Design review of a nanobody against an archaeal MoaD/ThiS family protein

The nanobody covers an exposed strand of the target, the face of a neighbouring helix and the loops around them, a surface that mixes nonpolar side chains with charged ones. The target is a MoaD/ThiS family protein from Candidatus Bathyarchaeota archaeon, and the sequence may be a single domain of it. All structures and outcomes here are computer predictions, not measurements.

Target sequence: MVCVRVRFYASLRDEIGAEEVVMYLSDSSFYSLLSRLKALFDGRADRLFSEDGKLRDGLIVSVNNSIVHLSNVRELKLCENDIVDFMPAPSGG

Starting nanobody: DVQLQASGGGSVQAGGSLRLSCVASQNLSSLYNLGWYRQVPGSQRERVALIYEDAFAYAGSVEGRFTISRDNAKNSIYLQMNNLKPEDSAVYYCRAYRRRPYWGQGTQVTVSS

Backbone model:
């Protein structure tokens, strides 16, 4: 069982309806985290996903303050007490 | 049709404990996204604690103080609330999902300082 703290920033905070959620997961993969978020938030976490179920473009994701590139999230494993941050990428002017 | 009946609310001093119960009219094994929400007047309902399969989720403000559990034999879910704070005062609702969400009646929790 892996304990992960998940935080939502800026407009995602309001869209998801949560600022911070502490998750307990038996599968430490990053995609297990995403699947559980989608299930537990009754579709509001759909703001994190595209229609094909992949992580939506235009998000910045970090684990312990290190930005994760979306091409690499498939291989990402989470550790006990990891902090995962989701935030929208800034709009380009 | 799923009926949920929540109980166990009441008044307690800060630092105290309460245990909420919610009984479902259906076997819990046929339900999912079991959990507790709370609401203060004028605010949106807030997720407090949820169960989905082998995963648990807690609002950061209650983590370490509240524990969600279930007893399939009694068709019940529970919320053990320890080290209660005045900020925890709210109407607490249980919720379960079976093709769509079903809500229990609220139970008032009041924490005085």
């Amino acid at each position: 069982m892996v304990c992960v703290r998940v935080r939502f920033y800026a407009s995602l905070r309001d869209e998801i309806g949560a600022e911070e959620v502490v998750m307990y997961l038996s599968d430490s993969s990053f995609y297990s985290l995403l699947s559980r978020l989608k299930a537990l938030f009754d579709g509001r976490a759909d703001r994190l996903f595209s229609e094909d179920g992949k992580l939506r473009d235009g998000l910045i994701v970090s684990v312990n303050n290190s930005i994760v590139h979306l091409s690499n999230v498939r291989e990402l494993k989470l550790c006990e007490n990891d902090i995962v941050d989701f935030m929208p990428a800034p709009s380009g002017g | 049709d799923v009926q949920l009946q929540a109980s166990g609310g009441g008044s307690v001093q800060a630092g105290g404990s309460l245990r909420l119960s919610c009984v479902a009219s259906q076997n819990l094994s046929s339900l999912y996204n079991l959990g507790w929400y709370r609401q203060v007047p004028g605010s949106q309902r807030e997720r407090v604690a949820l169960i989905y399969e082998d995963a648990f989720a807690y609002a950061g403000s209650v983590e370490g103080r509240f524990t969600i559990s279930r007893d399939n034999a009694k068709n019940s879910i529970y919320l053990q609330m320890n080290n209660l704070k005045p900020e925890d005062s709210a109407v607490y609702y249980c919720r379960a999902y079976r093709r769509r969400p079903y809500w229990g009646q609220g139970t008032q929790v009041t924490v005085s300082s």

Residues are numbered sequentially along each chain, not by an antibody scheme. In the starting model, the binder's Phe56, Tyr58 and Gly60 pair their backbone with the target's strand at Tyr24, Val22 and Glu20. The binder's Leu50 and Tyr52 lie against the helix, and salt bridges reach the target's Arg5, Arg36 and Asp42. Each round makes one substitution in the incumbent, the best design so far, and is judged against it.

The first round tries Glu53Val in CDR2, where the glutamate forms a salt bridge with the target's Arg36. The substitution is predicted to weaken binding greatly. The variant has no reliable pose, but a plausible cause is that valine offers neither the charge nor the reach to engage the arginine.

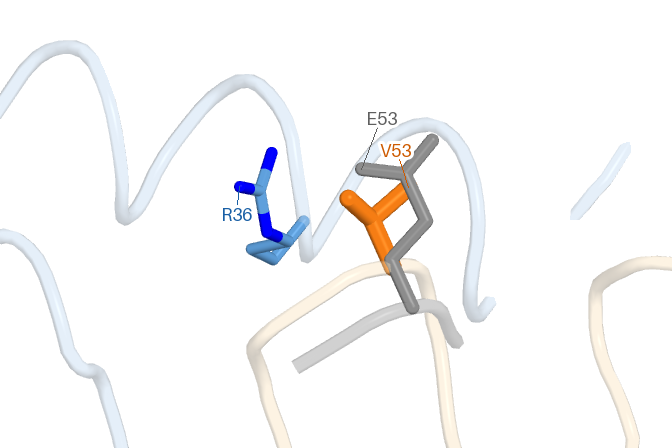
Glu53Val beside Arg36, with the old side chain in gray, the new one in orange and target residues in blue. Throughout, dashed lines are the polar contacts of just the one model drawn; the discussion ignores those that don't recur across predictions.

Arg95Phe replaces a CDR3 arginine that pairs with the target's Asp42. It comes out behind in the prediction. The model cannot place this variant with confidence; presumably a nonpolar ring is a poor partner for a carboxylate.

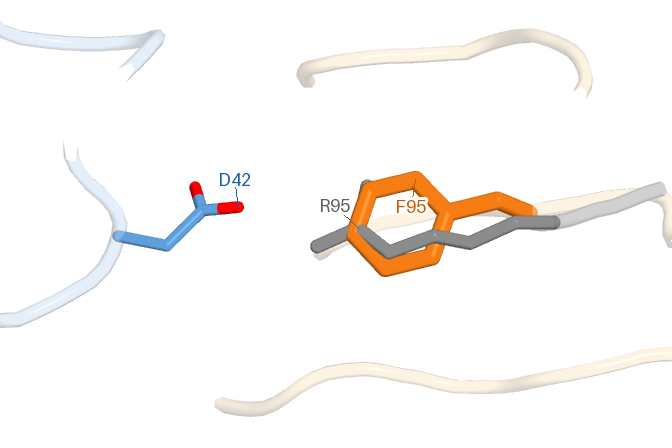
Arg95Phe with the target's Asp42.

Asp54Trp changes a CDR2 residue that rests on the target's Ser26, hydrogen bonds to it and forms a salt bridge with Arg36. The variant underperforms in silico, and its pose is uncertain. Tryptophan removes the negative charge from this polar spot, which probably accounts for the decline.

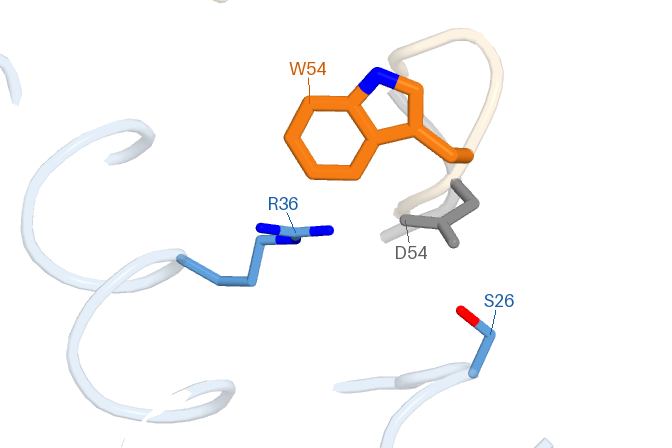
Asp54Trp laid onto the earlier design's pose, with the target's Ser26 and Arg36.

Ile51Phe enlarges a CDR2 residue that only grazes the target's Leu40. It is expected to reduce affinity. No dependable pose emerges, and so faint a contact explains little, though the ring may disturb the nanobody's own packing beneath the loop.

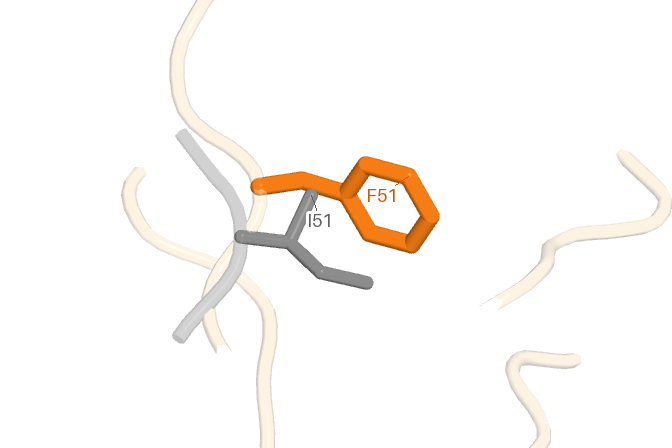
Ile51Phe, with no target residue near enough to draw.

Arg95Asn returns to the arginine that bridges to the target's Asp42. The substitution is predicted to be harmful and leaves the pose unresolved. Since a polar amide and a nonpolar ring both fall short, the arginine's charge or length seems to matter in this design.

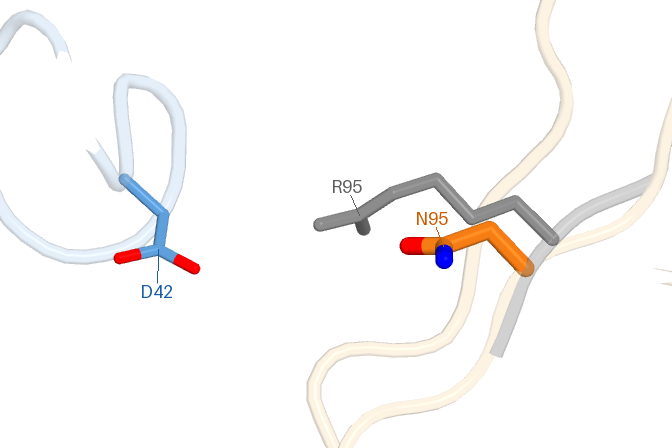
Arg95Asn with the target's Asp42.

Asp54Ser puts a small hydroxyl side chain in place of the aspartate that meets the target's Ser26 and Arg36. It comes out far behind in the prediction, without a trustworthy pose. Serine can still hydrogen bond and adds no bulk, so the lost charge is the likeliest common cause for both variants here.

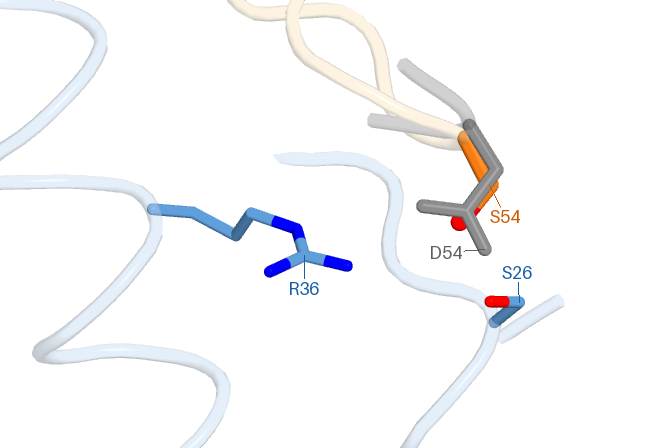
Asp54Ser laid onto the earlier design's pose, with the target's Ser26 and Arg36.

Ala57Tyr alters a CDR2 alanine that lightly brushes the target's Val21, Val22, Met23 and Leu40. Affinity is expected to drop sharply. The model finds no convincing arrangement. The alanine sits where the target's strand and helix meet, and a tyrosine there probably holds the paired backbones apart.

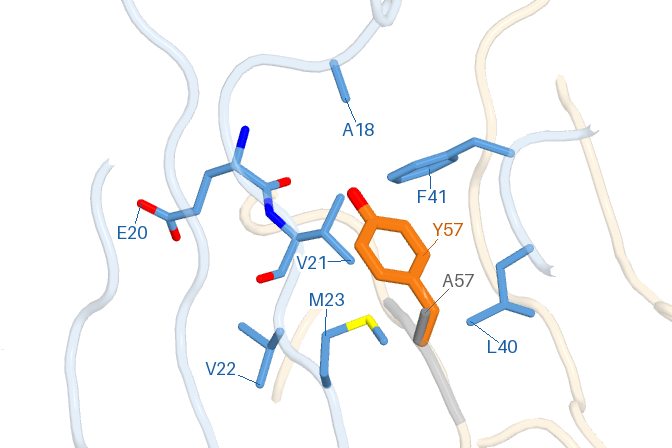
Ala57Tyr laid onto the earlier design's pose, among target residues including Val21, Val22, Met23, Leu40 and Phe41.

Tyr58Phe removes the hydroxyl from a CDR2 residue that lies against the target's Tyr24 and shares a backbone hydrogen bond with Val22. It is predicted to be harmless but no improvement, so the incumbent stays. Phenylalanine keeps both contacts, suggesting that the hydroxyl is dispensable. Elsewhere, the binder's Asn33 gains a backbone hydrogen bond with the target's Ala39 and its Leu50 reaches Phe41, while its Glu53 loses the bridge to Arg36. That bridge alone therefore may not explain the cost of Glu53Val.

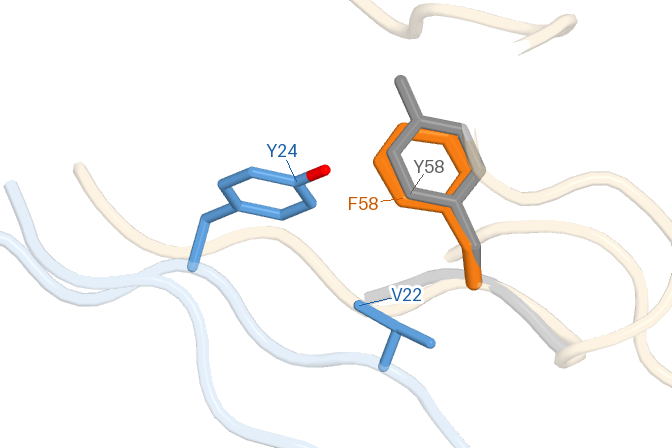
Tyr58Phe with the target's Val22 and Tyr24.

Tyr97Gly strips the side chain from a CDR3 residue that has no lasting contact with the target. The variant comes out ahead in the prediction and becomes the incumbent. Glycine makes no steady contact either, but the binder's Tyr37 gains a hydrogen bond to the target's Asp42. The benefit appears indirect, perhaps from a smaller, more flexible loop settling differently.

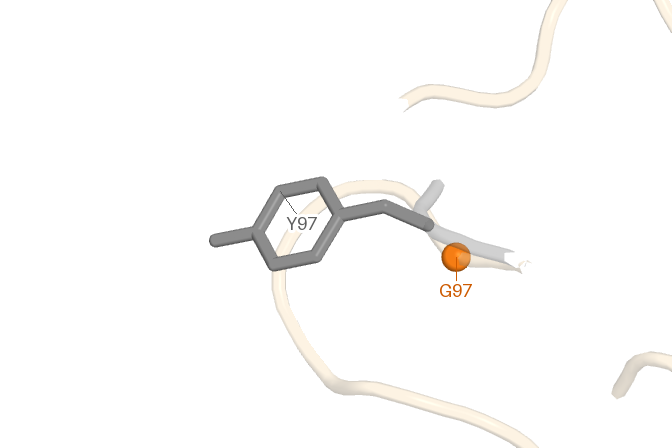
Tyr97Gly, with no target residue near enough to draw.

Phe56Tyr adds a hydroxyl to a CDR2 residue that presses against the target's Met1 and Tyr24 and pairs with the Tyr24 backbone. Binding is predicted to weaken. Tyrosine retains these contacts, but the binder's Tyr37 loses its bond to the target's Asp42, and its Tyr52 comes off Arg36. The local contacts do not explain this, although accommodating the hydroxyl may shift the binder a little.

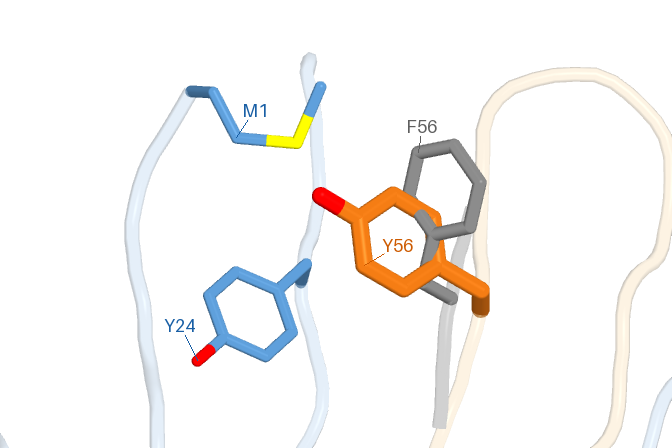
Phe56Tyr with the target's Met1 and Tyr24.

Tyr52Gly removes the CDR2 ring that covers Arg36, Ala39 and Leu40 on the target's helix. The variant underperforms badly in silico and has no settled pose. Glycine likely leaves the helix face uncovered, and it may also loosen the loop.

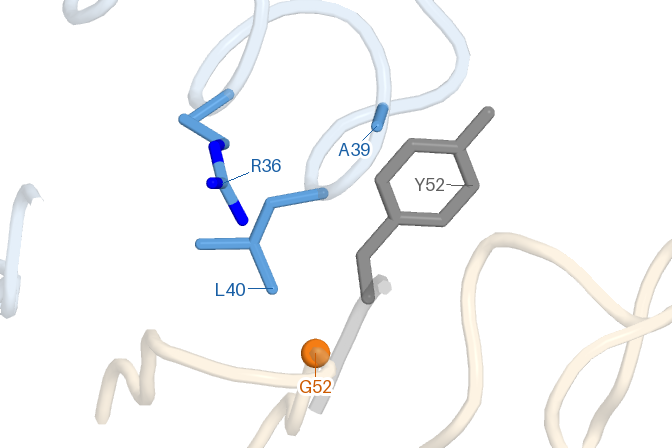
Tyr52Gly with the target's Arg36, Ala39 and Leu40.

Phe56Ala trims the ring that lies on the target's Met1 and Tyr24 to a methyl group. It is predicted to be very harmful, and no reliable pose is found. Alanine could still make the backbone bond, so the result suggests that strand pairing needs side-chain packing to support it.

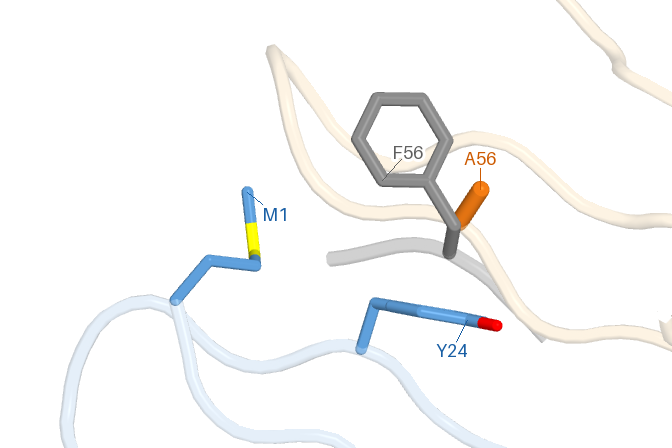
Phe56Ala laid onto the earlier design's pose, with the target's Met1 and Tyr24.

Tyr52Leu puts an aliphatic side chain where the ring meets the target's Arg36, Ala39 and Leu40. It is expected to enhance affinity greatly and takes over as the incumbent, with Gly97 retained. Leucine touches the same residues and adds a backbone hydrogen bond to Arg36. The binder's Arg47 now leans on the target's Leu40 and bonds to its backbone, and Glu53 packs along Arg36, though Tyr37 lets go of Asp42. A more compact nonpolar group probably lets the binder sit closer to the helix.

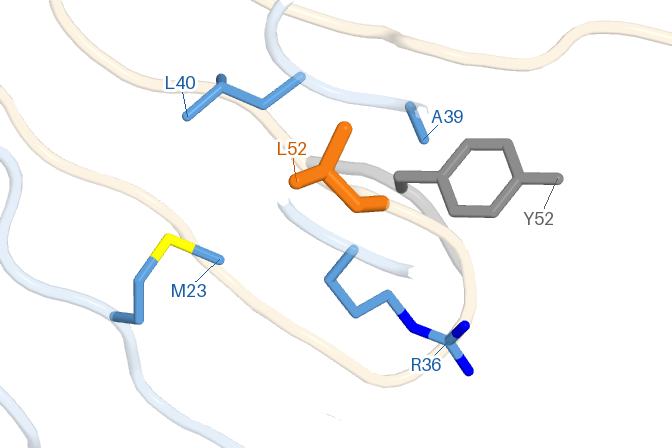
Tyr52Leu with the target's Met23, Arg36, Ala39 and Leu40.

Tyr58Trp enlarges the ring that rests on the target's Tyr24, beside the backbone bond to Val22. The prediction puts it far behind the incumbent, with its placement in doubt. Given that phenylalanine is tolerated, the fused rings of tryptophan may simply be the wrong size or shape.

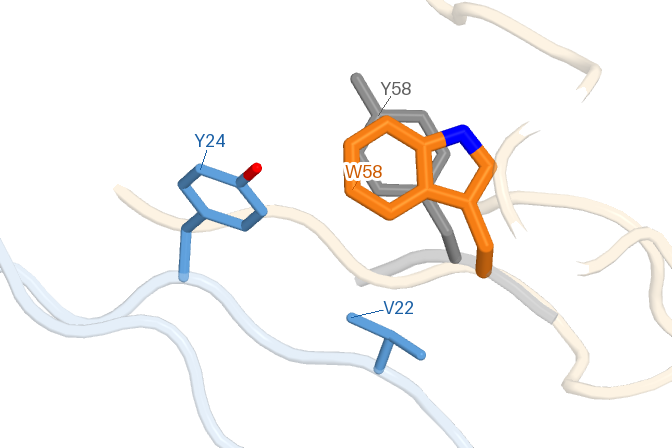
Tyr58Trp with the target's Val22 and Tyr24.

Phe56Met offers the target's Met1 and Tyr24 a flexible chain in place of the ring they touch. The variant underperforms in silico. Methionine keeps the local contacts, and the binder's Asp54 gains backbone bonding with the target's Ser26. At the helix, however, the binder's Arg47 leaves Leu40 and its Leu52 loses the bond to Arg36. Taken with tyrosine and alanine, this suggests that a plain phenyl ring best seats the binder across both strand and helix.

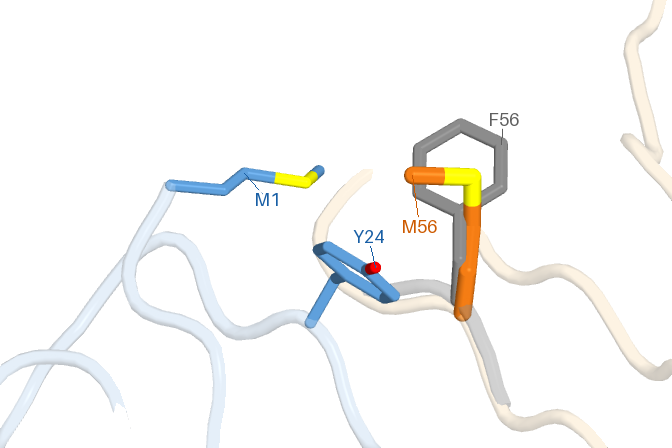
Phe56Met with the target's Met1 and Tyr24.

Tyr58Thr installs a short, branched residue at the position that touches the target's Tyr24 and pairs with Val22. A large loss of affinity is expected, and the model yields no firm pose. Threonine generally suits strands, but it is probably too small to cover Tyr24 as a ring does.

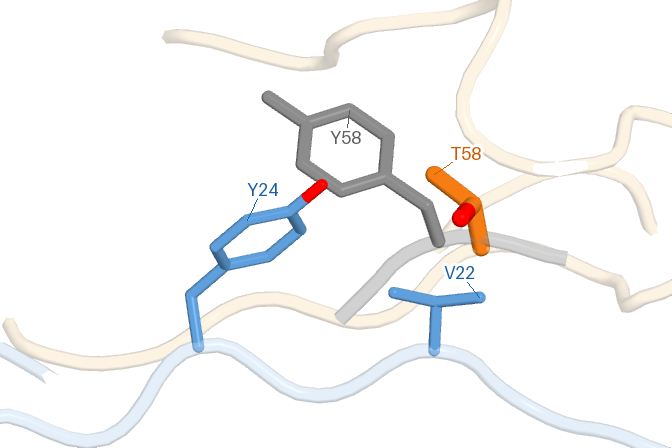
Tyr58Thr with the target's Val22 and Tyr24.

Leu52Thr puts a smaller, polar side chain in place of the leucine that contacts the target's Arg36, Ala39 and Leu40. It is predicted to weaken binding severely. Threonine touches only Leu40, and the binder's Arg47 and Glu53 lose their packing on the helix. New contacts from the binder's Asn33 and Arg95 to the target's Asp42, and from Asp54 to Ser26, do not compensate. The hydroxyl may be poorly suited to this largely nonpolar patch.

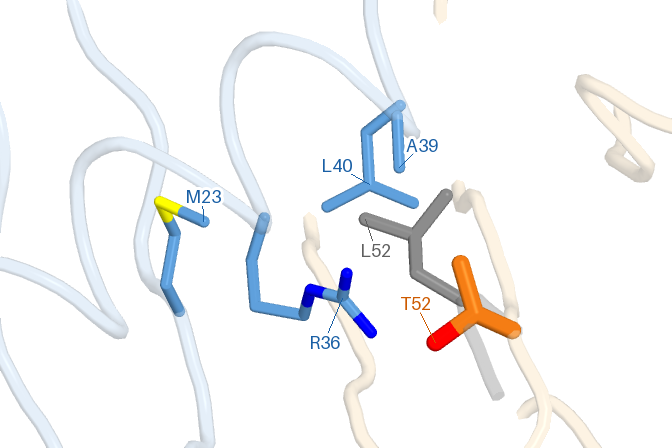
Leu52Thr with the target's Met23, Arg36, Ala39 and Leu40.

Tyr58Gln swaps in an amide for the ring on the target's Tyr24, at the residue that pairs with Val22. It underperforms by a wide margin in silico. Glutamine keeps both contacts and even adds a hydrogen bond to Tyr24, while the binder gains contacts with the target's Ser26, Phe41 and Asp42. Yet its Asn33 and Arg47 lose their hold on Ala39 and Leu40. An added hydrogen bond seems a poor substitute for a six-membered aromatic ring here.

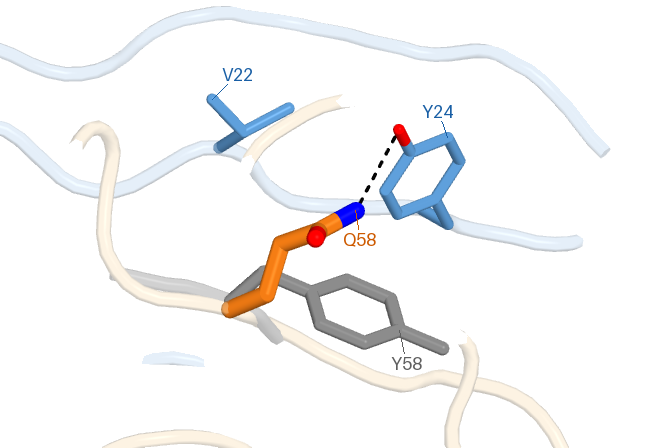
Tyr58Gln with the target's Val22 and Tyr24.

Leu52Val shortens the residue that sits on the target's Arg36, Ala39 and Leu40 and has a backbone hydrogen bond to Arg36. The variant outperforms the incumbent in silico and replaces it. Valine gives up that bond but still touches all of these residues. It is nearly the same shape as threonine, so the contrast points to threonine's polarity as the problem. The contacts do not show why valine does better than leucine.

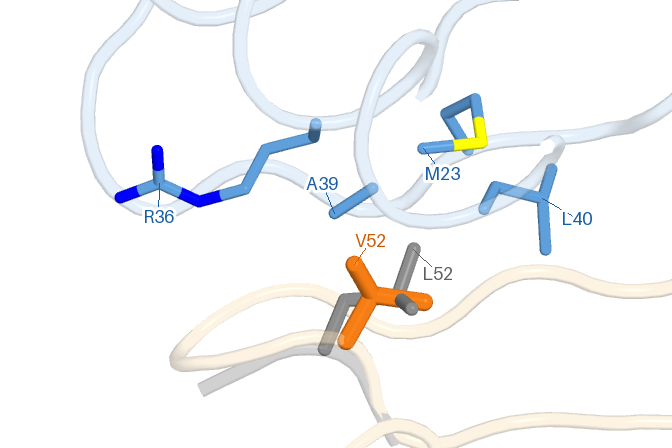
Leu52Val with the target's Met23, Arg36, Ala39 and Leu40.

The best design overall carries Tyr52Val and Tyr97Gly. It is predicted to bind much more strongly than the starting nanobody, and its interface is modelled with confidence.

Final nanobody: DVQLQASGGGSVQAGGSLRLSCVASQNLSSLYNLGWYRQVPGSQRERVALIVEDAFAYAGSVEGRFTISRDNAKNSIYLQMNNLKPEDSAVYYCRAGRRRPYWGQGTQVTVSS

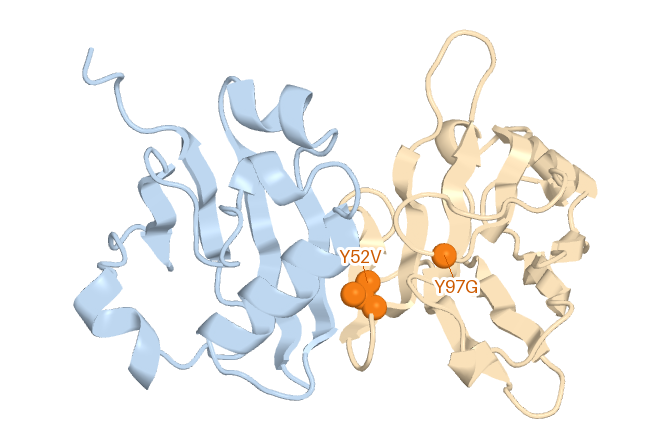
The final complex, with the target in pale blue, the binder in pale orange and the positions changed from the start as orange spheres.

Along the target's strand, the predictions favor backbone pairing from binder positions 56, 58 and 60, supported by aromatic packing on Tyr24. That means phenylalanine at 56, tyrosine or phenylalanine at 58, and a small alanine between them facing the target's Met23 and Leu40. On the helix, they favor a compact nonpolar residue at binder position 52, valine ahead of leucine, with acids at 53 and 54 beside the target's Arg36. The binder's Asn33, Arg47 and Leu50 also hold the helix, and its Glu63 bridges to the target's Arg5, but none of these is tested by substitution.

Away from this core, the predictions favor keeping the binder's Ile51, using glycine over tyrosine at 97, and retaining Arg95, although its bridge to the target's Asp42 is absent from the final model. They argue against aromatic bulk at 51 or 57, neutral replacements for the acids, glycine or a polar side chain at 52, and trading the rings at 56 and 58 for smaller, larger or more flexible groups.